# Point mutations in a nanobody against Shewanella ThiS

The target is the sulfur carrier protein ThiS from Shewanella.

Target sequence: MLSISVNGQSHPIDDGQDLASLVKHHCERDSHIALVLNGEVVPRHRWEHIHLKHNDAVELFAAVAGG

Starting nanobody, numbered sequentially along the chain: QVQLVESGGALVQPGGSLRLSCAASGFTSSIGSLRWYRQAPGKEREWVANIYTDSGNTTYEDSVKGRFTISRDDARNTVYLQMNSLKPEDTAVYYCAALEVYWDESTLRTKIKAHWGQGTQVTVSS

Computed backbone of the complex, before any changes:
């Protein structure tokens, strides 16, 4: 059992979980999500290739078109 | 446009305290977080602390937890880094940064643009 932070809040993860699955579990609509991992912006096409490690800092941002 | 101006860097003794300030201007209401990075001589720039503008949540790199505190003054559009129990290894140029979050109509995706300050030197004397 590993732990990361998501937007500053602790979040448990399974070994080998990738960024794509993390976003899917956190967001119903991931098409409007930008992601930063450990201070680095990660484009969507890399999410399924990057696996989370203990104490990773994940930040999820959305620009809301409708307010 | 967003502009970030750091101040407060100084020469201090080990165990001392220092407060850095970052005056932010030109916000468009799309800034998702304000943050501090640092770069020691001969090393790559590293993330130090982060505050989210919507929630006020803060996060810290492990080596500074319990010693550094990031905070924001909404009235002045200023972010601070209070540094206590300073060590020689904290010697670095400290950079303020803002992550602008926006909707890109051409790609129909949320994107991030980072804005950086010029840096302020902190030296912890040996």

All structures and binding effects described here are computed predictions, and none has been measured.

Step 1. Adding Ile112→Pro to the binder should make binding weaker than in the starting design, which is the initial reference. Ile112, in CDR3, rests on a hydrophobic patch formed by the target's Ala34, Val41 and Phe61. The proline variant cannot be placed reliably on the target, so its contacts are unknown. Proline has less reach than isoleucine and restricts the backbone, so it may both cover the patch poorly and distort the loop. Ile112 stays.

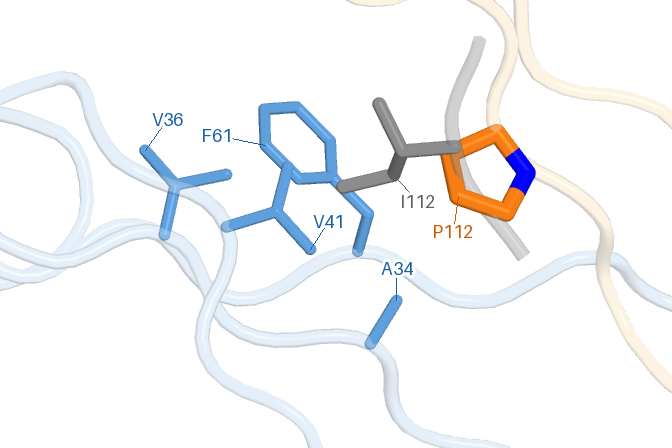
Ile112→Pro laid onto the earlier design's pose, with the old side chain in gray, the new one in orange, and target residues Ala34, Val36, Val41 and Phe61 in blue. Each close-up shows one of several predicted models, with close polar atoms joined by dashes; only those that persist from model to model count as bonds in the text.

Step 2. Engagement of the target by the Thr110→Ile variant is predicted to wane. In CDR3, Thr110 hydrogen bonds to the backbone of the target's His32 and nestles among His32, Ile33, Ala34, Ala62 and Ala63. Isoleucine keeps threonine's branch at the beta carbon but replaces the hydroxyl with a larger, nonpolar group, which may be awkward so near the target's backbone. That is only an inference, since the variant gives no dependable binding geometry. The reference is unchanged.

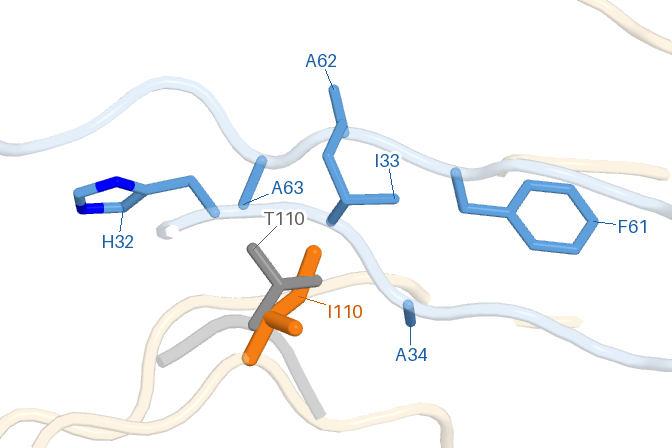
Thr110→Ile with target residues His32, Ile33, Ala34, Phe61, Ala62 and Ala63.

Step 3. Tyr102→Phe is probably indistinguishable from the reference in predicted binding. This CDR3 residue only grazes the target's Ala63, whichever ring it carries. The mutation removes just a hydroxyl, which apparently has no job at the interface, and it is not carried forward.

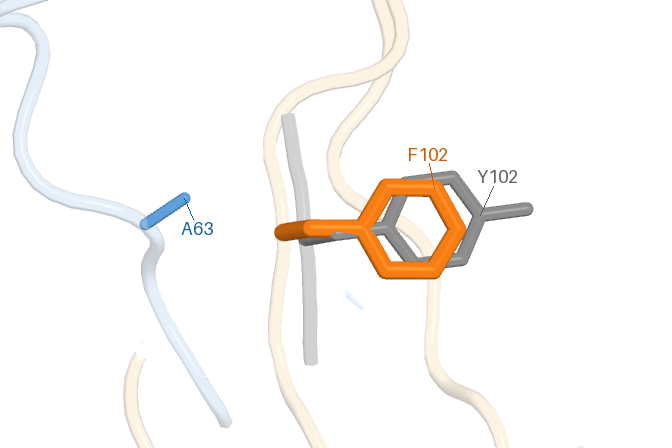
Tyr102→Phe beside the target's Ala63.

Step 4. Modelled binding of the target improves after Arg109→Glu. The original CDR3 arginine puts a positive charge close to the target's Arg44, whereas glutamate lies against Arg44 and forms a salt bridge with it. Turning repulsion into attraction is the likely source of the gain. The backbone of binder Thr110 also picks up a hydrogen bond to Arg44, although its packing on target Ala34 is lost, as is that of binder Thr59 on target Gly8. This variant becomes the reference.

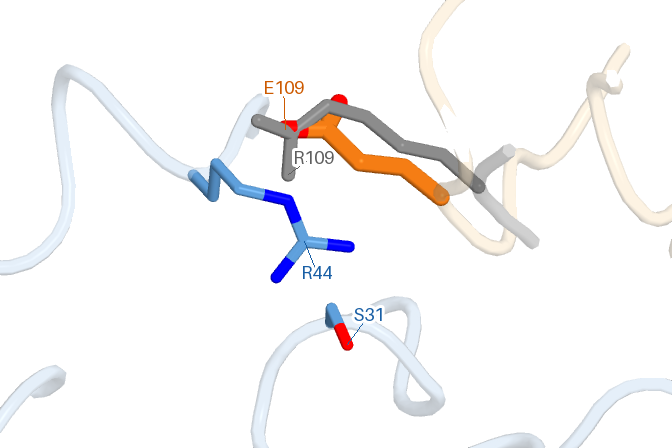
Arg109→Glu with the target's Ser31 and Arg44.

Step 5. Adding Arg35→Tyr should make binding far weaker, according to the prediction. Arg35, in CDR1, forms a salt bridge with Glu59 on a strand of the target. No trustworthy complex emerges for the tyrosine variant, but a neutral, rigid ring cannot reproduce that charge pairing, and it may leave the target's carboxylate poorly compensated within the interface. Arg35 is kept.

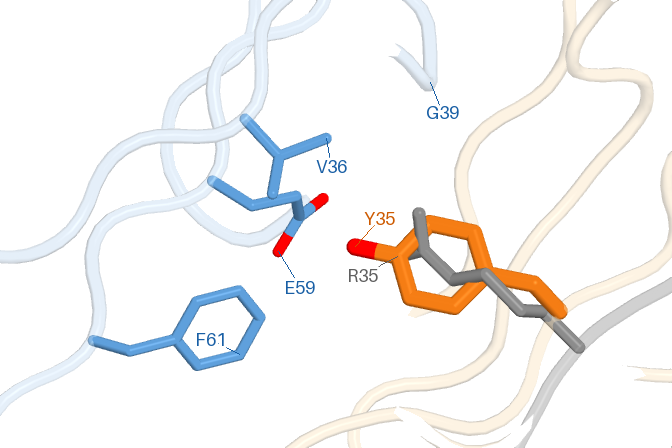
Arg35→Tyr with target residues Val36, Gly39, Glu59 and Phe61.

Step 6. Engagement of the target by the Thr59→Gln variant is expected to intensify. In the reference, this CDR2 threonine hardly reaches the target's Gly8. Glutamine packs against Gly8 and hydrogen bonds to the target's Ser5 and to the backbone of its Val58, so the extra length seems to bring a polar group within range of new partners. Nearby, the binder's framework residue Trp47 settles onto target Asn38 and Ala57, and binder Asn57 hydrogen bonds to the backbone of target Asn7. Gln59 joins Glu109 in the reference.

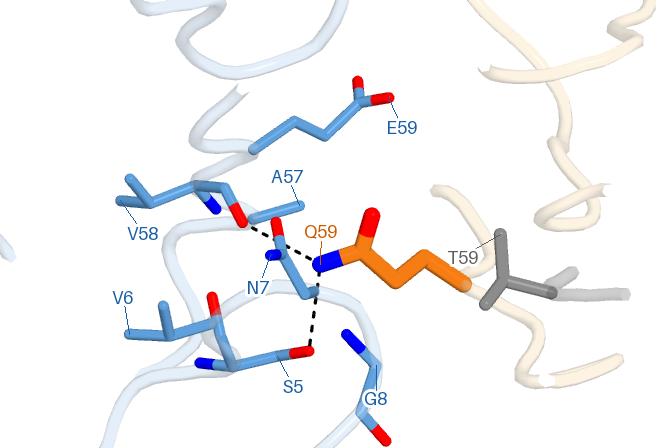
Thr59→Gln with target residues Ser5 to Gly8 and Ala57 to Glu59.

Step 7. Thr110→Ile, now on the updated background, is predicted to bind more loosely than the reference. This time the contacts can be read. Isoleucine touches the target's His32, Ile33, Ala34 and Ala63, but lacks the hydrogen bonds that Thr110 makes to Arg44 and to the backbone of Ser31 and His32. The neighboring Glu109 loses its salt bridge with target Arg44, and binder Leu99 comes off target Phe61. A bulky beta-branched residue plausibly nudges this stretch of CDR3 out of position. Thr110 remains.

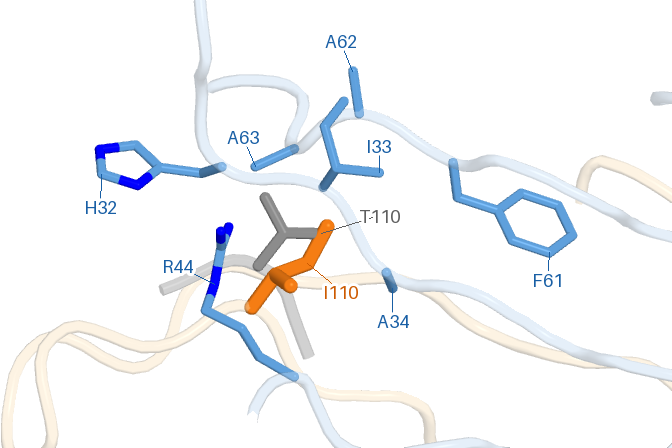
Thr110→Ile with the target's His32 to Ala34, Arg44, and Phe61 to Ala63.

Step 8. Computed binding deteriorates after Trp103→Ile. The CDR3 tryptophan lies against the target's His32 and Ala65, while isoleucine contacts Ala63 instead. Binder Glu109 loses its pairing with target Arg44, and binder Thr110 loses its backbone hydrogen bond with target Ser31. New contacts from binder Asp62 to target Asn55 and from Thr110 to target Ala34 evidently do not compensate. The broad indole ring may brace the loop against His32 in a way that a small aliphatic group cannot. The mutation is dropped.

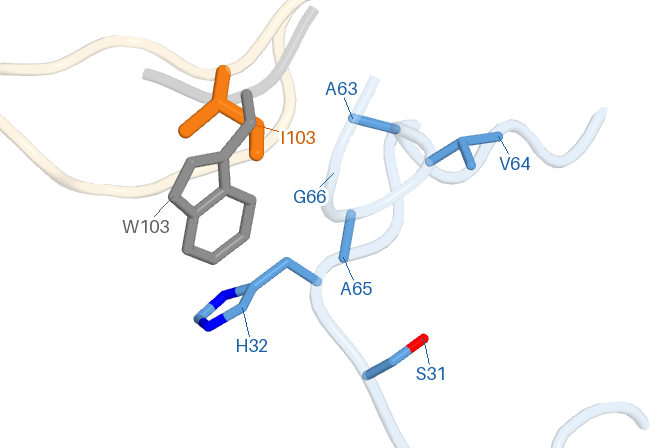
Trp103→Ile with target residues Ser31, His32 and Ala63 to Gly66.

Step 9. Adding Tyr52→Arg to the binder is expected to make binding tighter. Tyr52, in CDR2, sits against the target's Asn7, Glu59 and Phe61 and hydrogen bonds to Glu59. Arginine keeps the packing on Asn7 and Phe61, forms a salt bridge with Glu59, and hydrogen bonds to Asn7 and the backbone of target Leu60. Binder Gln59 also gains contact with target Ala57. It is tempting to credit the charge, but the mutation also replaces a rigid ring with a flexible chain that may simply fit better. Arg52 enters the reference.

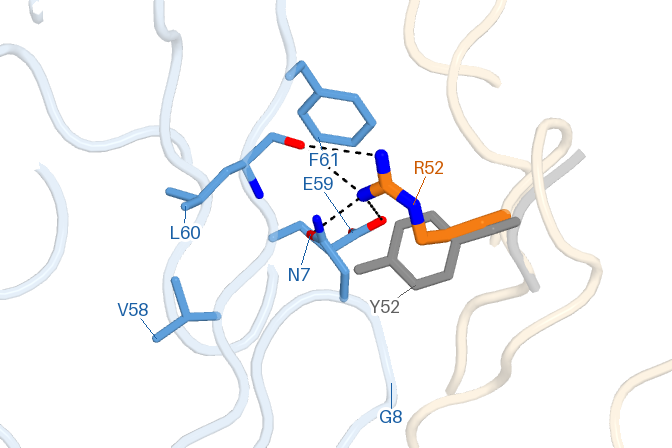
Tyr52→Arg with the target's Asn7, Gly8 and Val58 to Phe61.

Step 10. Predicted engagement of the target by the Ile112→Arg variant wanes. Arginine still touches the target's Ala34 and Val41 but gives up Phe61, and a charged group is probably a poor match for this nonpolar patch. Elsewhere in CDR3, Glu109 loses its salt bridge to target Arg44 and Thr110 its backbone bond to target Ser31, while Val101 gains contact with target Ala34 and Trp103 a backbone bond with target Val64. Taken with the proline result, this suggests that the site prefers a hydrophobic side chain able to span the patch. Ile112 stays.

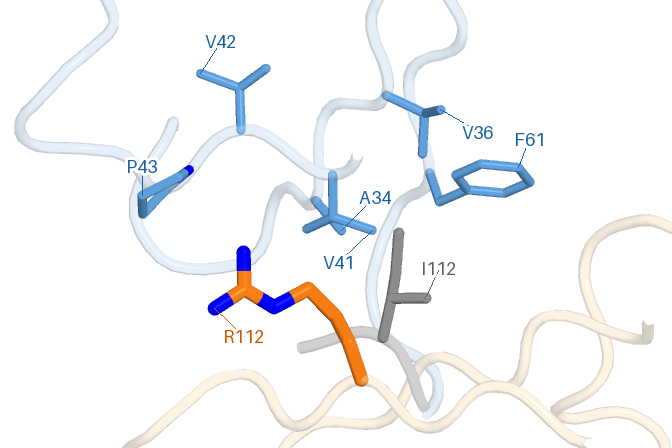
Ile112→Arg with target residues Ala34, Val36, Val41 to Pro43, and Phe61.

Step 11. Glu109→Phe is computed to bind far more loosely than the reference. Glutamate's packing and salt bridge with the target's Arg44 disappear, the binder shifts on the target, and phenylalanine ends up against target His25. Binder Gln59 and Thr110 lose their contacts with target Ala57 and Ala62, respectively. Of the residues tried at 109, only glutamate complements Arg44, and the large ring may do further harm by favoring a different placement. Glu109 is retained.

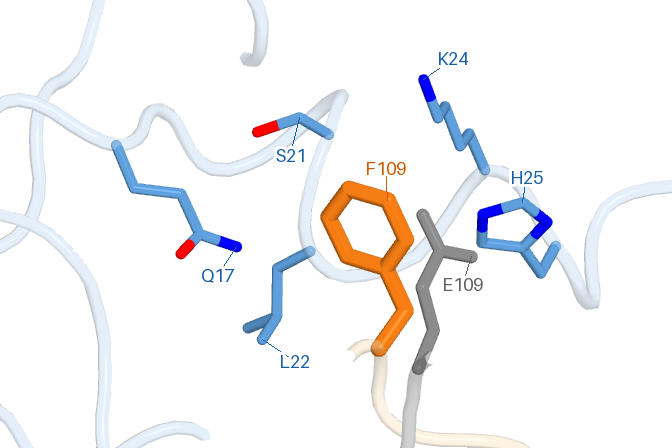
Glu109→Phe, with the old binder laid onto the new pose, near target residues Gln17, Ser21, Leu22, Lys24 and His25.

Step 12. Modelled binding after Thr110→Gly remains comparable. Threonine's packing and hydrogen bonds give way to a backbone-to-backbone bond with the target's Ile33. Binder Glu109 also loses its salt bridge, and binder Gln59 its contact with target Ala57. In exchange, the backbones of binder Thr107 and Leu108 hydrogen bond to target Arg44 and His32, respectively, and binder Trp103 reaches target Ala63. Glycine's flexibility may let the loop find substitutes for what it loses. With no net gain, the reference keeps threonine.

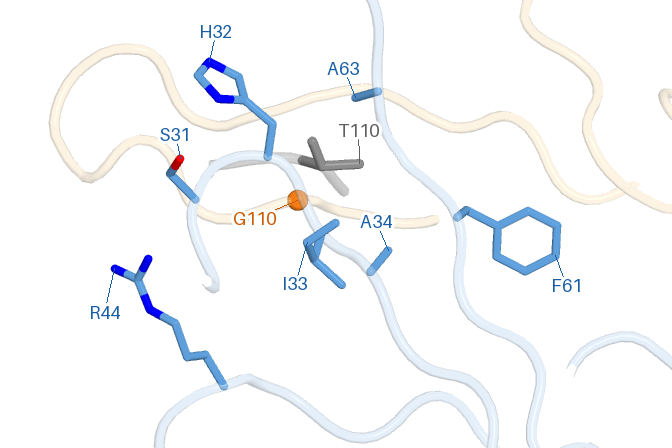
Thr110→Gly with the target's Ser31 to Ala34, Arg44, Phe61 and Ala63.

Step 13. Adding Thr58→Gln should make no difference to predicted binding. Both residues at this CDR2 position merely brush the target's Gly8, although binder Asn57 gains packing there in the variant. The same substitution helps next door at position 59, presumably because that side chain has polar partners within reach. Thr58 is left in place.

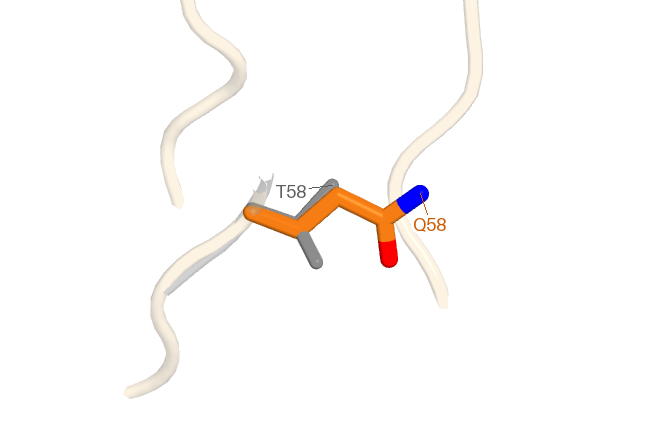
Thr58→Gln, with no target residue close enough to be drawn.

Step 14. Engagement of the target by the Leu108→Lys variant is expected to persist unchanged. Leucine and lysine alike make only glancing contact with the target's Ser31. Tolerance of such different chemistry suggests that this CDR3 side chain mostly faces solvent. The mutation is not adopted.

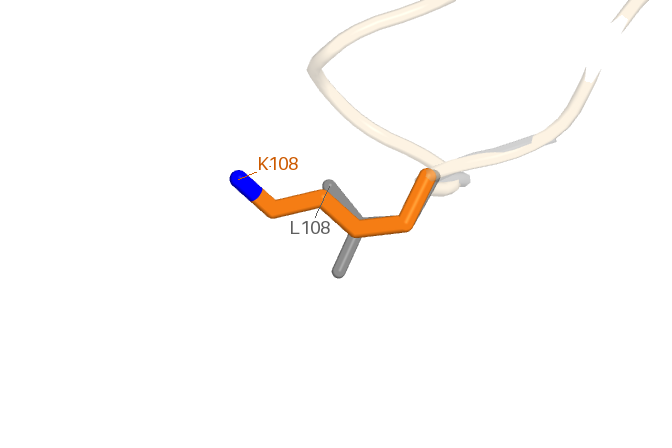
Leu108→Lys, which has no target residue near enough to show.

Step 15. Arg52→Leu is probably on a par with the reference in computed affinity. Leucine keeps the packing against the target's Asn7 and Phe61 but has neither arginine's salt bridge nor its hydrogen bonds. Binder Ser33 now hydrogen bonds to target Glu59, and binder Leu99 loses contact with target Phe61. A positive charge at 52 therefore looks dispensable, perhaps helped by Ser33, and arginine's advantage over tyrosine may owe more to shape. Arg52 stays in the reference.

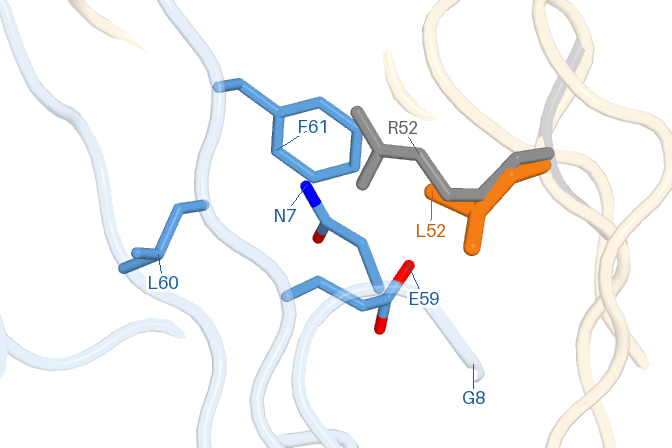
Arg52→Leu with target residues Asn7, Gly8, Glu59, Leu60 and Phe61.

Step 16. Predicted binding remains comparable after Leu99→Ser. The CDR3 leucine leans on the target's Phe61, whereas serine makes no lasting contact with the target. Binder Ser33 gains a hydrogen bond to target Glu59, and binder Asn57 packs against target Gly8. Several other binder residues already surround Phe61, which may explain why this contact can be spared. The reference keeps Leu99.

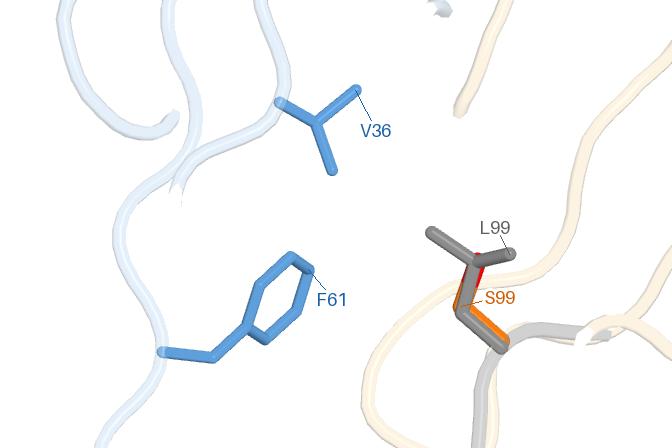
Leu99→Ser with the target's Val36 and Phe61.

Step 17. Adding Thr110→Leu should leave modelled binding no different. Leucine loses threonine's hydrogen bond to the backbone of target His32, but preserves the backbone bonds to target Ser31 and Arg44 and extends the packing to Phe61. Binder Ser33 bonds to target Glu59 and binder Glu109 touches target Ser31, while binder Val101 leaves target Ala63. Since glycine and leucine are both tolerated, neither the missing hydroxyl nor size alone explains isoleucine's results. Bulk combined with beta branching is the likelier problem, though isoleucine was tried on earlier backgrounds. Thr110 is kept.

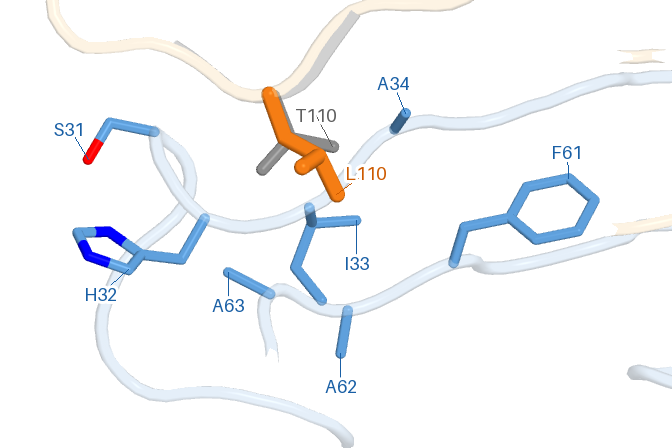
Thr110→Leu with target residues Ser31 to Ala34 and Phe61 to Ala63.

The best design overall is the reference from step 9, carrying Tyr52→Arg + Thr59→Gln + Arg109→Glu. It is predicted to bind far better than the starting nanobody, and its interface is modelled with confidence.

Final sequence: QVQLVESGGALVQPGGSLRLSCAASGFTSSIGSLRWYRQAPGKEREWVANIRTDSGNTQYEDSVKGRFTISRDDARNTVYLQMNSLKPEDTAVYYCAALEVYWDESTLETKIKAHWGQGTQVTVSS

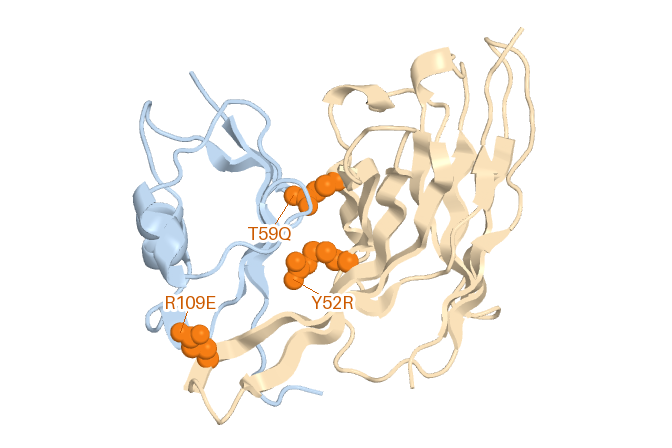
The whole final complex, with the target in pale blue, the binder in pale orange, and the side chains that differ from the start as orange spheres.

For this target, the predictions favor a binder that matches charges on either side of a hydrophobic center. Arginine at binder position 35 pairs with the target's Glu59, and glutamate at 109 pairs with its Arg44. Between them, isoleucine at 112 covers the target's Ala34, Val41 and Phe61, while tryptophan at 103 offers a broad ring to its His32. In CDR2, position 59 benefits from glutamine, a polar side chain long enough to reach target Ser5 and the Val58 backbone. Position 52 does better with arginine than with tyrosine, and leucine serves about as well as arginine.

Binder position 110 accepts threonine, glycine or leucine, each of which keeps backbone hydrogen bonding to the target, and the mutations tried at 58, 99, 102 and 108 matter little. The predictions argue most strongly against aromatic replacements for the charged residues at 35 and 109. They also disfavor a positive charge at 109, proline or arginine at 112, and isoleucine at 103 or 110.